# A helical minibinder against an Fe-S metabolism associated domain

The target, an Fe-S metabolism associated domain-containing protein from Bacteroidales: MKTKAIYKHQVDFIETLRELDTWVDKFNFLIDLSSLISPVCSSELIPYRIAACQSRTYFRAWSEDGLLRVDGWSNTPVQRGIVASMIKMFDHVPLSEFSTETDIFFHKNSGLINNLTPLRQEGLKEMIKRIIVLYKDTK

The starting binder, a 93-residue miniprotein: GFIEEVIAAAFADILNLQRESKSTEEFARSLRRYLRAVKRIIREKGHSKKETKKALDEIGVLVIQAISDELGGKSFKVLKAILKVFKEVMNEN

The site centred on a target helix bearing W23, V24, F27 and I31, interspersed with polar D25, N28 and D32. Beside it lay a stretch from N75 to V78 and another from N115 to R120. The binder met this surface with helices 3 and 4 and the loop between them.

All structures and binding effects here were computed, and none was measured. Each mutant was built from, and compared with, the best design so far, called the incumbent.

## The contact faces of helices 3 and 4

The binder with D69E in helix 3 was expected to bind far less avidly than the incumbent, then the starting design. D69 had formed a salt bridge with the target's R120. Glutamate kept that bridge and added packing against R120, while the binder's V61 lost contact with target N115. The extra methylene may have nudged the helix, but these small differences hardly explained so large a drop.

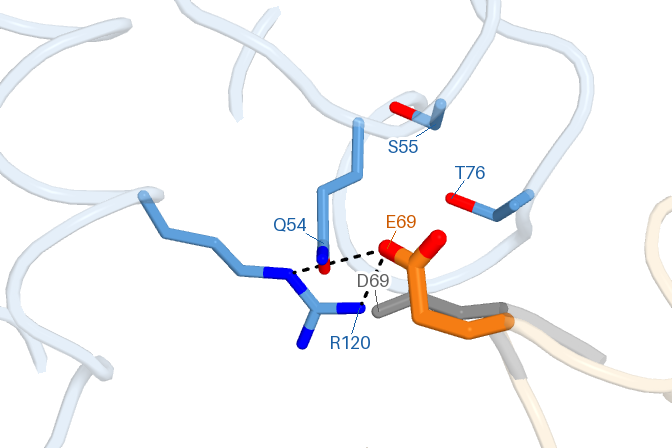
D69E near target Q54, T76 and R120, with the old side chain in gray, the new one in orange and target residues in blue. Only one of the repeated predictions is pictured each time, with dashes for its possible hydrogen bonds; a bond that most other predictions lack is treated as absent in the text.

According to the prediction, the mutant combining V61I and I64Y bound far worse than the incumbent. Both positions, on helix 3, had rested against the target's W23 and F27, with V61 also reaching N115 and I64 reaching I31. The mutant could not be placed reliably on the target. Crowding was plausible, since both side chains grew, but this mutant alone could not assign the blame.

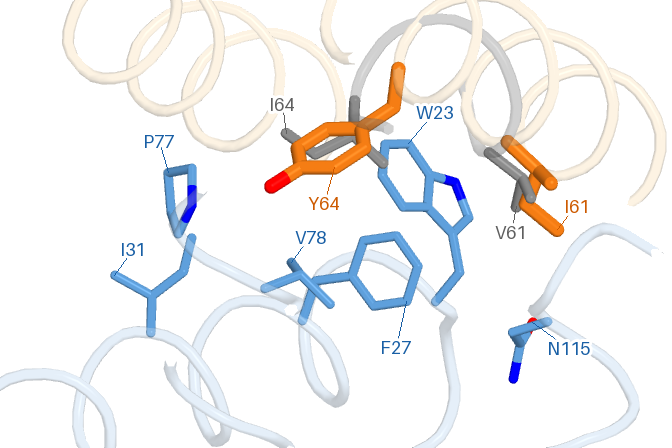
I64Y and V61I near target W23, F27, I31 and N115.

V61I and K87R, placed together in the incumbent, shifted predicted binding favorably. I61 touched the target's W23 and N115, though no longer F27. On helix 4, R87 kept the lysine's contact with target V24 and added a salt bridge to D25, a natural partner for a guanidinium group. Neither swap could be credited alone, but the tolerance of I61 cast suspicion on I64Y in the previous mutant. Both swaps were carried forward.

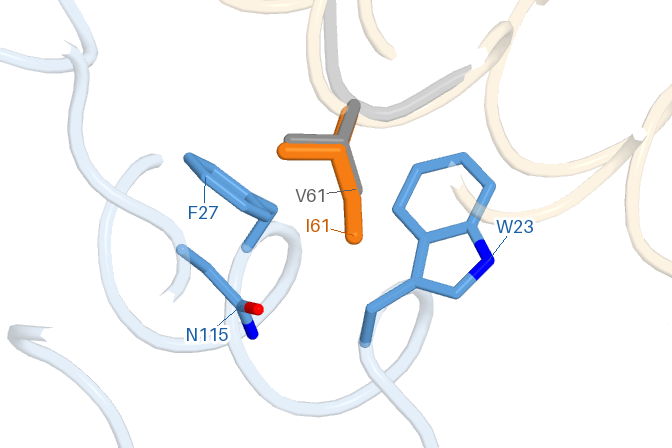
V61I beside target W23, F27 and N115.

The binder with L83A in helix 4 was expected to bind more avidly than the incumbent. Leucine had lain against the target's W23, V24, F27 and N28, whereas alanine touched only N28. Elsewhere, binder K53 gained a salt bridge to target D21, and binder D57 traded its hydrogen bond to W23 for one to that residue's backbone. Some hydrophobic packing by binder I64 and F86 was lost. Removing bulk may have let the helices settle differently, so a well-connected side chain was not necessarily a helpful one. A83 was kept.

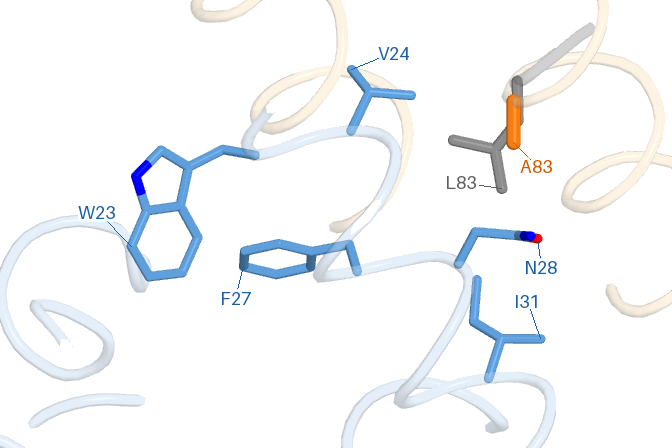
L83A facing target W23, V24, F27 and N28.

## Around the connecting loop

The S75Y mutant, altered early in helix 4, was predicted to bind far worse than the incumbent. Serine had only grazed the target's P77, and tyrosine found no lasting partner, although the binder's neighbouring F76 now met P77. The contacts left the loss unexplained.

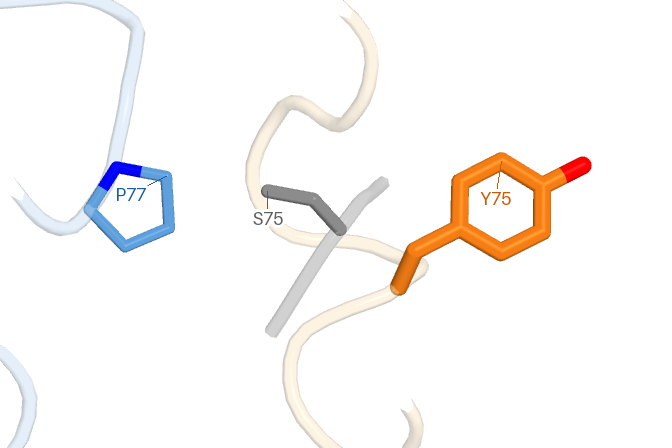
S75Y near target P77.

Q65L and L79K together shifted predicted binding sharply for the worse, leaving no dependable model of the complex. On helix 3, Q65 had lain against the target's F27, L116, T117 and R120 and hydrogen-bonded to the backbone of N115 and T117. Leucine's side chain could not make such bonds. On helix 4, L79 had covered target I31 and P77, a nonpolar patch ill suited to lysine's charge. Either swap could have done the damage.

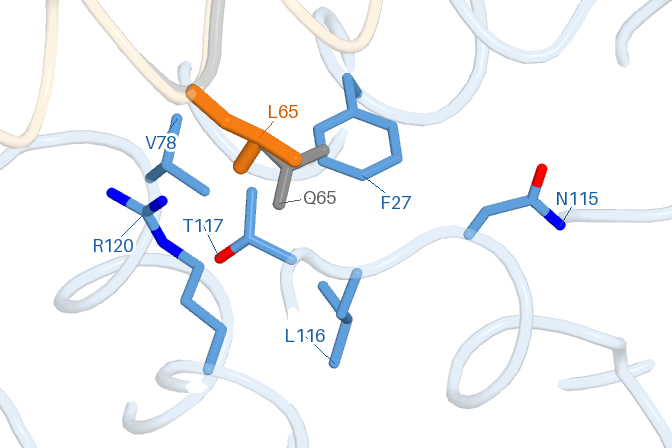
Q65L near target F27, N115, T117 and R120, with the mutant laid onto the earlier design's pose.

The binder with G72M in the loop was expected to bind less avidly than the incumbent. Glycine had brushed the target's N75, T76 and P77, while methionine made no persistent contact. Binder F76 again picked up P77. Glycine permits backbone angles that other residues resist, so the cost may have come from straining the turn.

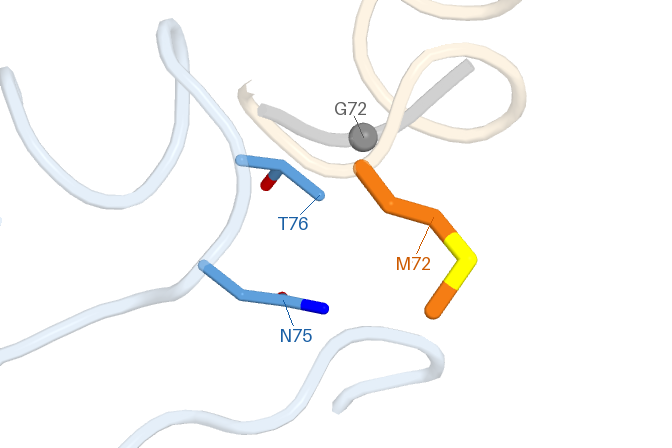
G72M near target N75 and T76.

According to the prediction, the S68I mutant bound far worse than the incumbent. Late in helix 3, serine had nestled against the target's V78 and hydrogen-bonded to its backbone. With isoleucine, no convincing bound arrangement emerged. A branched hydrocarbon may simply have had nothing to offer a backbone group that needed a polar partner.

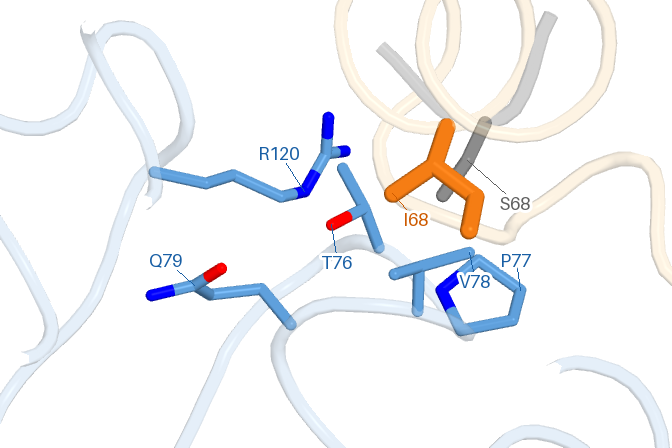
S68I near target T76, V78 and R120, with the mutant laid onto the earlier design's pose.

## The two ends of the interface

M90K, placed near the end of helix 4, shifted predicted binding strongly in the unfavorable direction. Methionine had packed against the target's T22 and V24. Lysine formed salt bridges with D21 and D25 and a hydrogen bond with T22, but it left V24, as did the binder's F86. Exposed salt bridges compete with water, and these probably failed to repay the lost hydrophobic cover.

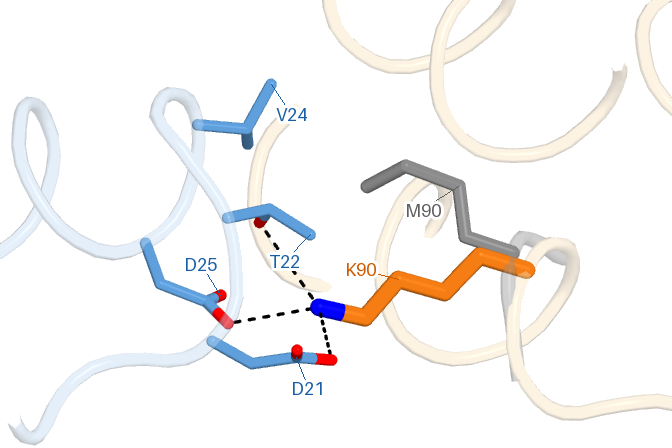
M90K among target D21, T22, V24 and D25.

The binder with S68H was expected to bind far less avidly than the incumbent. Serine's hydrogen bond to the target's V78 backbone was again at stake, and again the mutant's placement was uncertain. Histidine can form hydrogen bonds, so polarity alone seemed insufficient here. Its rigid ring may have fitted poorly.

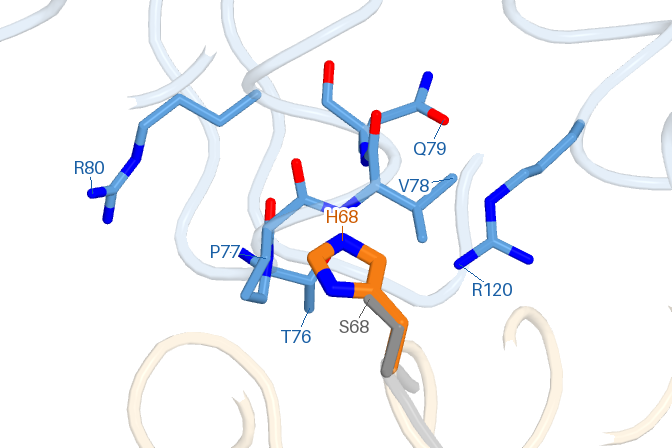
S68H near target T76, V78 and R120, with the mutant laid onto the earlier design's pose.

The mutant carrying G60S and K80L was predicted to bind far worse than the incumbent. On helix 3, G60 had only skimmed the target's V24. On helix 4, K80 had hydrogen-bonded to target N28 and paired with D32. Neither replacement held a contact, and the binder moved on the target, losing its K53 bridge to D21 and its I61 contacts with V24 and N115. Loss of the lysine's polar anchoring was an attractive explanation, but the swaps were not tested separately.

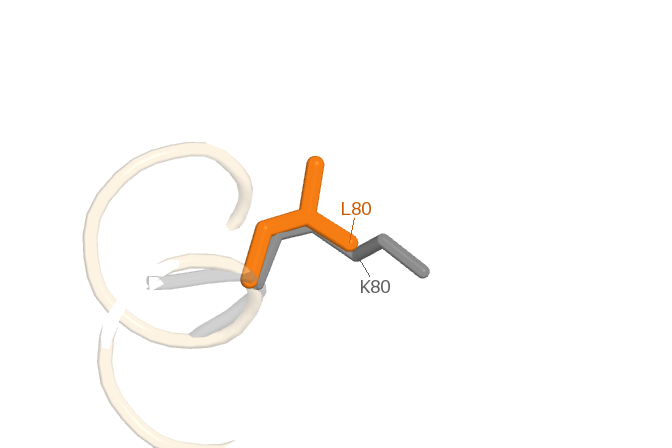
K80L, with the old binder laid onto the new pose and no target residue close enough to be drawn.

## Polar contacts along helix 3

S68D, when placed in the incumbent, gave a large favorable shift in predicted binding. Aspartate preserved serine's packing and backbone hydrogen bond at target V78, and added a hydrogen bond to T76 and a salt bridge to R120. Nearby, binder D69 came against target Q54, and binder F76 against P77. A compact carboxylate apparently suited a spot lined with hydrogen-bond donors and a positive charge, in a way that isoleucine and histidine had not. This mutant became the incumbent.

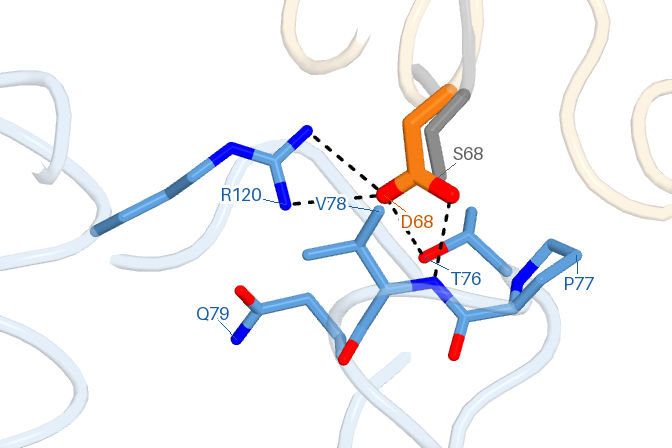
S68D among target T76, P77, V78 and R120.

The binder with D68E and F76Y was expected to bind about as avidly as the incumbent. E68 retained the bond to the target's V78 backbone and the bridge to R120, but gave up the hydrogen bond to T76. On helix 4, Y76 covered target I31 and P77 just as phenylalanine had. The backbone hydrogen bond between binder G73 and target N75 disappeared. With the acid and the aromatic ring both conserved, the pair offered no net advantage and was not adopted.

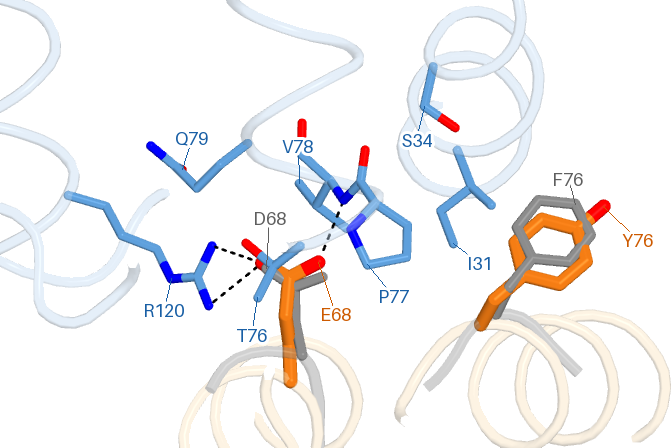
D68E and F76Y near target I31, T76, P77, V78 and R120.

According to the prediction, the D69P mutant bound far worse than the incumbent. Proline still touched the target's Q54 but could not form aspartate's salt bridge with R120, and the backbone of binder Q65 also lost its hydrogen bond to R120. Lacking an amide hydrogen, proline may have distorted helix 3 as well. Taken with D69E, this suggested that geometry mattered here along with charge.

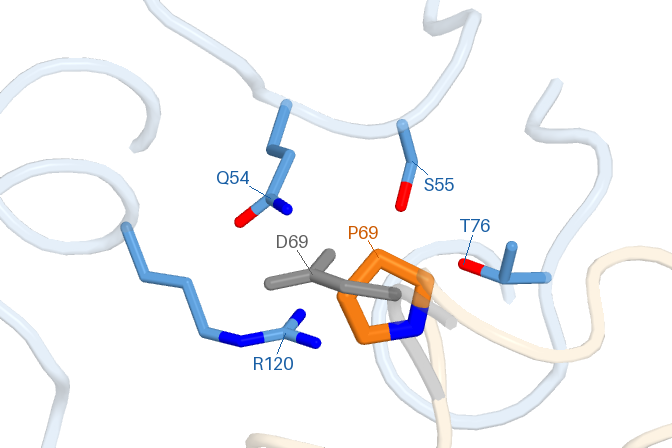
D69P near target Q54, S55 and R120.

D57S, earlier in helix 3, shifted predicted binding steeply downward. Aspartate had rested against the target's T22 and W23 and hydrogen-bonded to the backbone of W23 and V24. These amides lie at the start of a helix, where a carboxylate makes a good cap. Serine, shorter and uncharged, scarcely reached them. Binder I61 also slipped from V24, and D68 packed less closely against R120, consistent with the loss of an anchor.

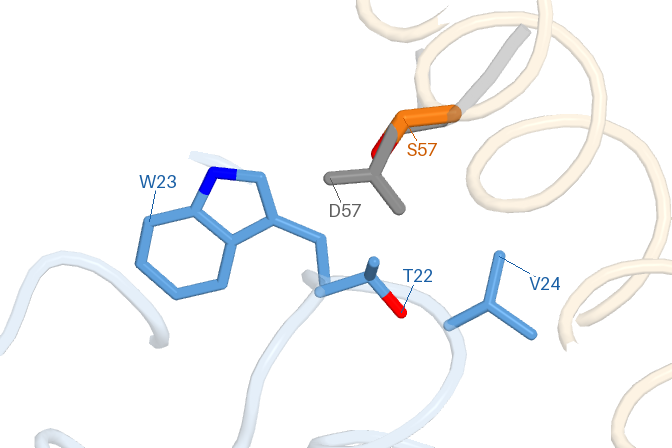
D57S beside target T22, W23 and V24.

## Around the target's F27 and I31

The binder with D68E and F76W was expected to bind about as avidly as the incumbent. E68 again held the target's V78 backbone and R120. Tryptophan left target I31, stayed on P77, reached S34, T76 and R80, and hydrogen-bonded to the N75 backbone. Meanwhile binder G73 lost its own bond to N75, and binder L79 left I31. Gains and losses seemed to cancel, and the incumbent stayed.

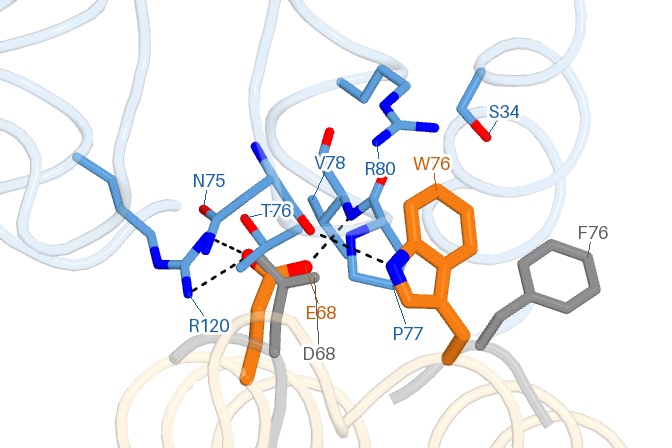
D68E and F76W near target S34, N75, P77, R80 and R120.

The I61L mutant was predicted to bind much like the incumbent. By now I61 on helix 3 touched the target's W23, V24, F27 and N115. Leucine kept all but V24, which the binder's I64 took over. This largely hydrophobic patch appeared to accept either isomer, and I61 remained.

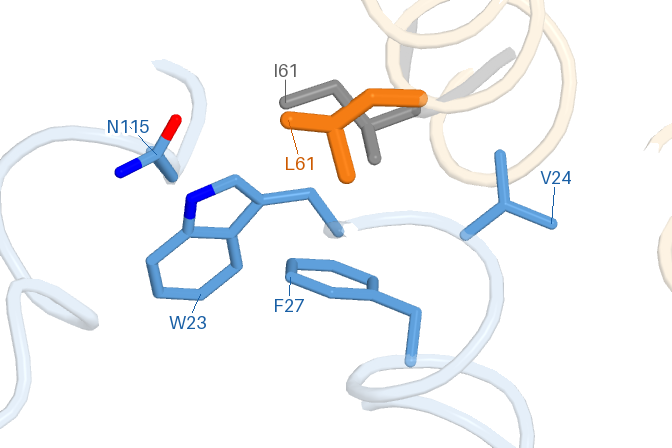
I61L against target W23, V24, F27 and N115.

L79I, placed in helix 4 of the incumbent, left predicted binding about where it was. Isoleucine held on to the target's I31 but lost leucine's contact with P77. Comparable hydrophobic bulk seemed sufficient, and the swap was not retained.

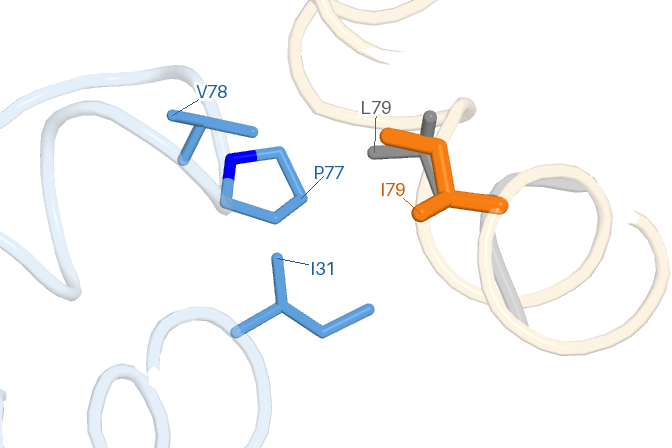
L79I near target I31, P77 and V78.

The binder with Q65Y was expected to bind far less avidly than the incumbent. Tyrosine matched glutamine's packing against the target's F27, L116, T117 and R120 and still bonded to the N115 backbone. However, the hydrogen bonds to T117 and R120 vanished, and binder I61 drew away from V24 and N115. The ring probably filled the space without reproducing the polar fit of glutamine's amide.

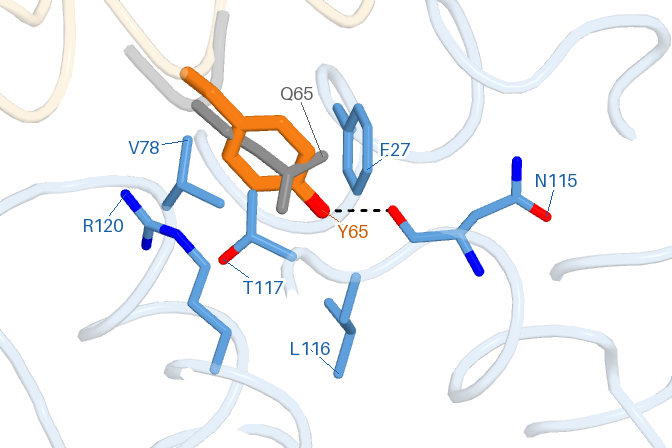
Q65Y among target F27, N115, L116, T117 and R120.

## The interface as a whole

The best design carried V61I, S68D, L83A and K87R. It was predicted to bind far better than the starting design, with a confidently modelled interface.

Its sequence: GFIEEVIAAAFADILNLQRESKSTEEFARSLRRYLRAVKRIIREKGHSKKETKKALDEIGILVIQAIDDELGGKSFKVLKAIAKVFREVMNEN

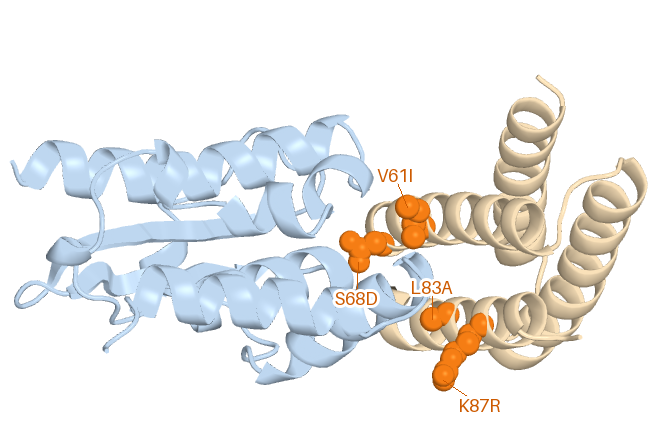
The whole final complex, with the target in pale blue, the binder in pale orange and the side chains that differ from the start as orange spheres.

The predictions favored a binder with precisely placed polar anchors on helix 3: D57 at the target's W23 and V24 backbone, Q65 at the N115 and T117 backbone, an acid at 68 linking V78 to R120, and aspartate specifically at 69. Between and beside these anchors they favored medium aliphatic residues at 61, 64 and 79 over the target's W23, F27 and I31, an aromatic at 76 near P77, a small alanine at 83, and methionine at 90 covering V24. Basic residues at 53, 80 and 87 complemented the target's D21, D32 and D25, although their separate contributions were not established.

The predictions argued against bulky replacements at binder positions 65, 72 and 75, isoleucine or histidine at 68, glutamate or proline at 69, shortening D57 to serine, and trading the hydrophobic cover at 90 for charge.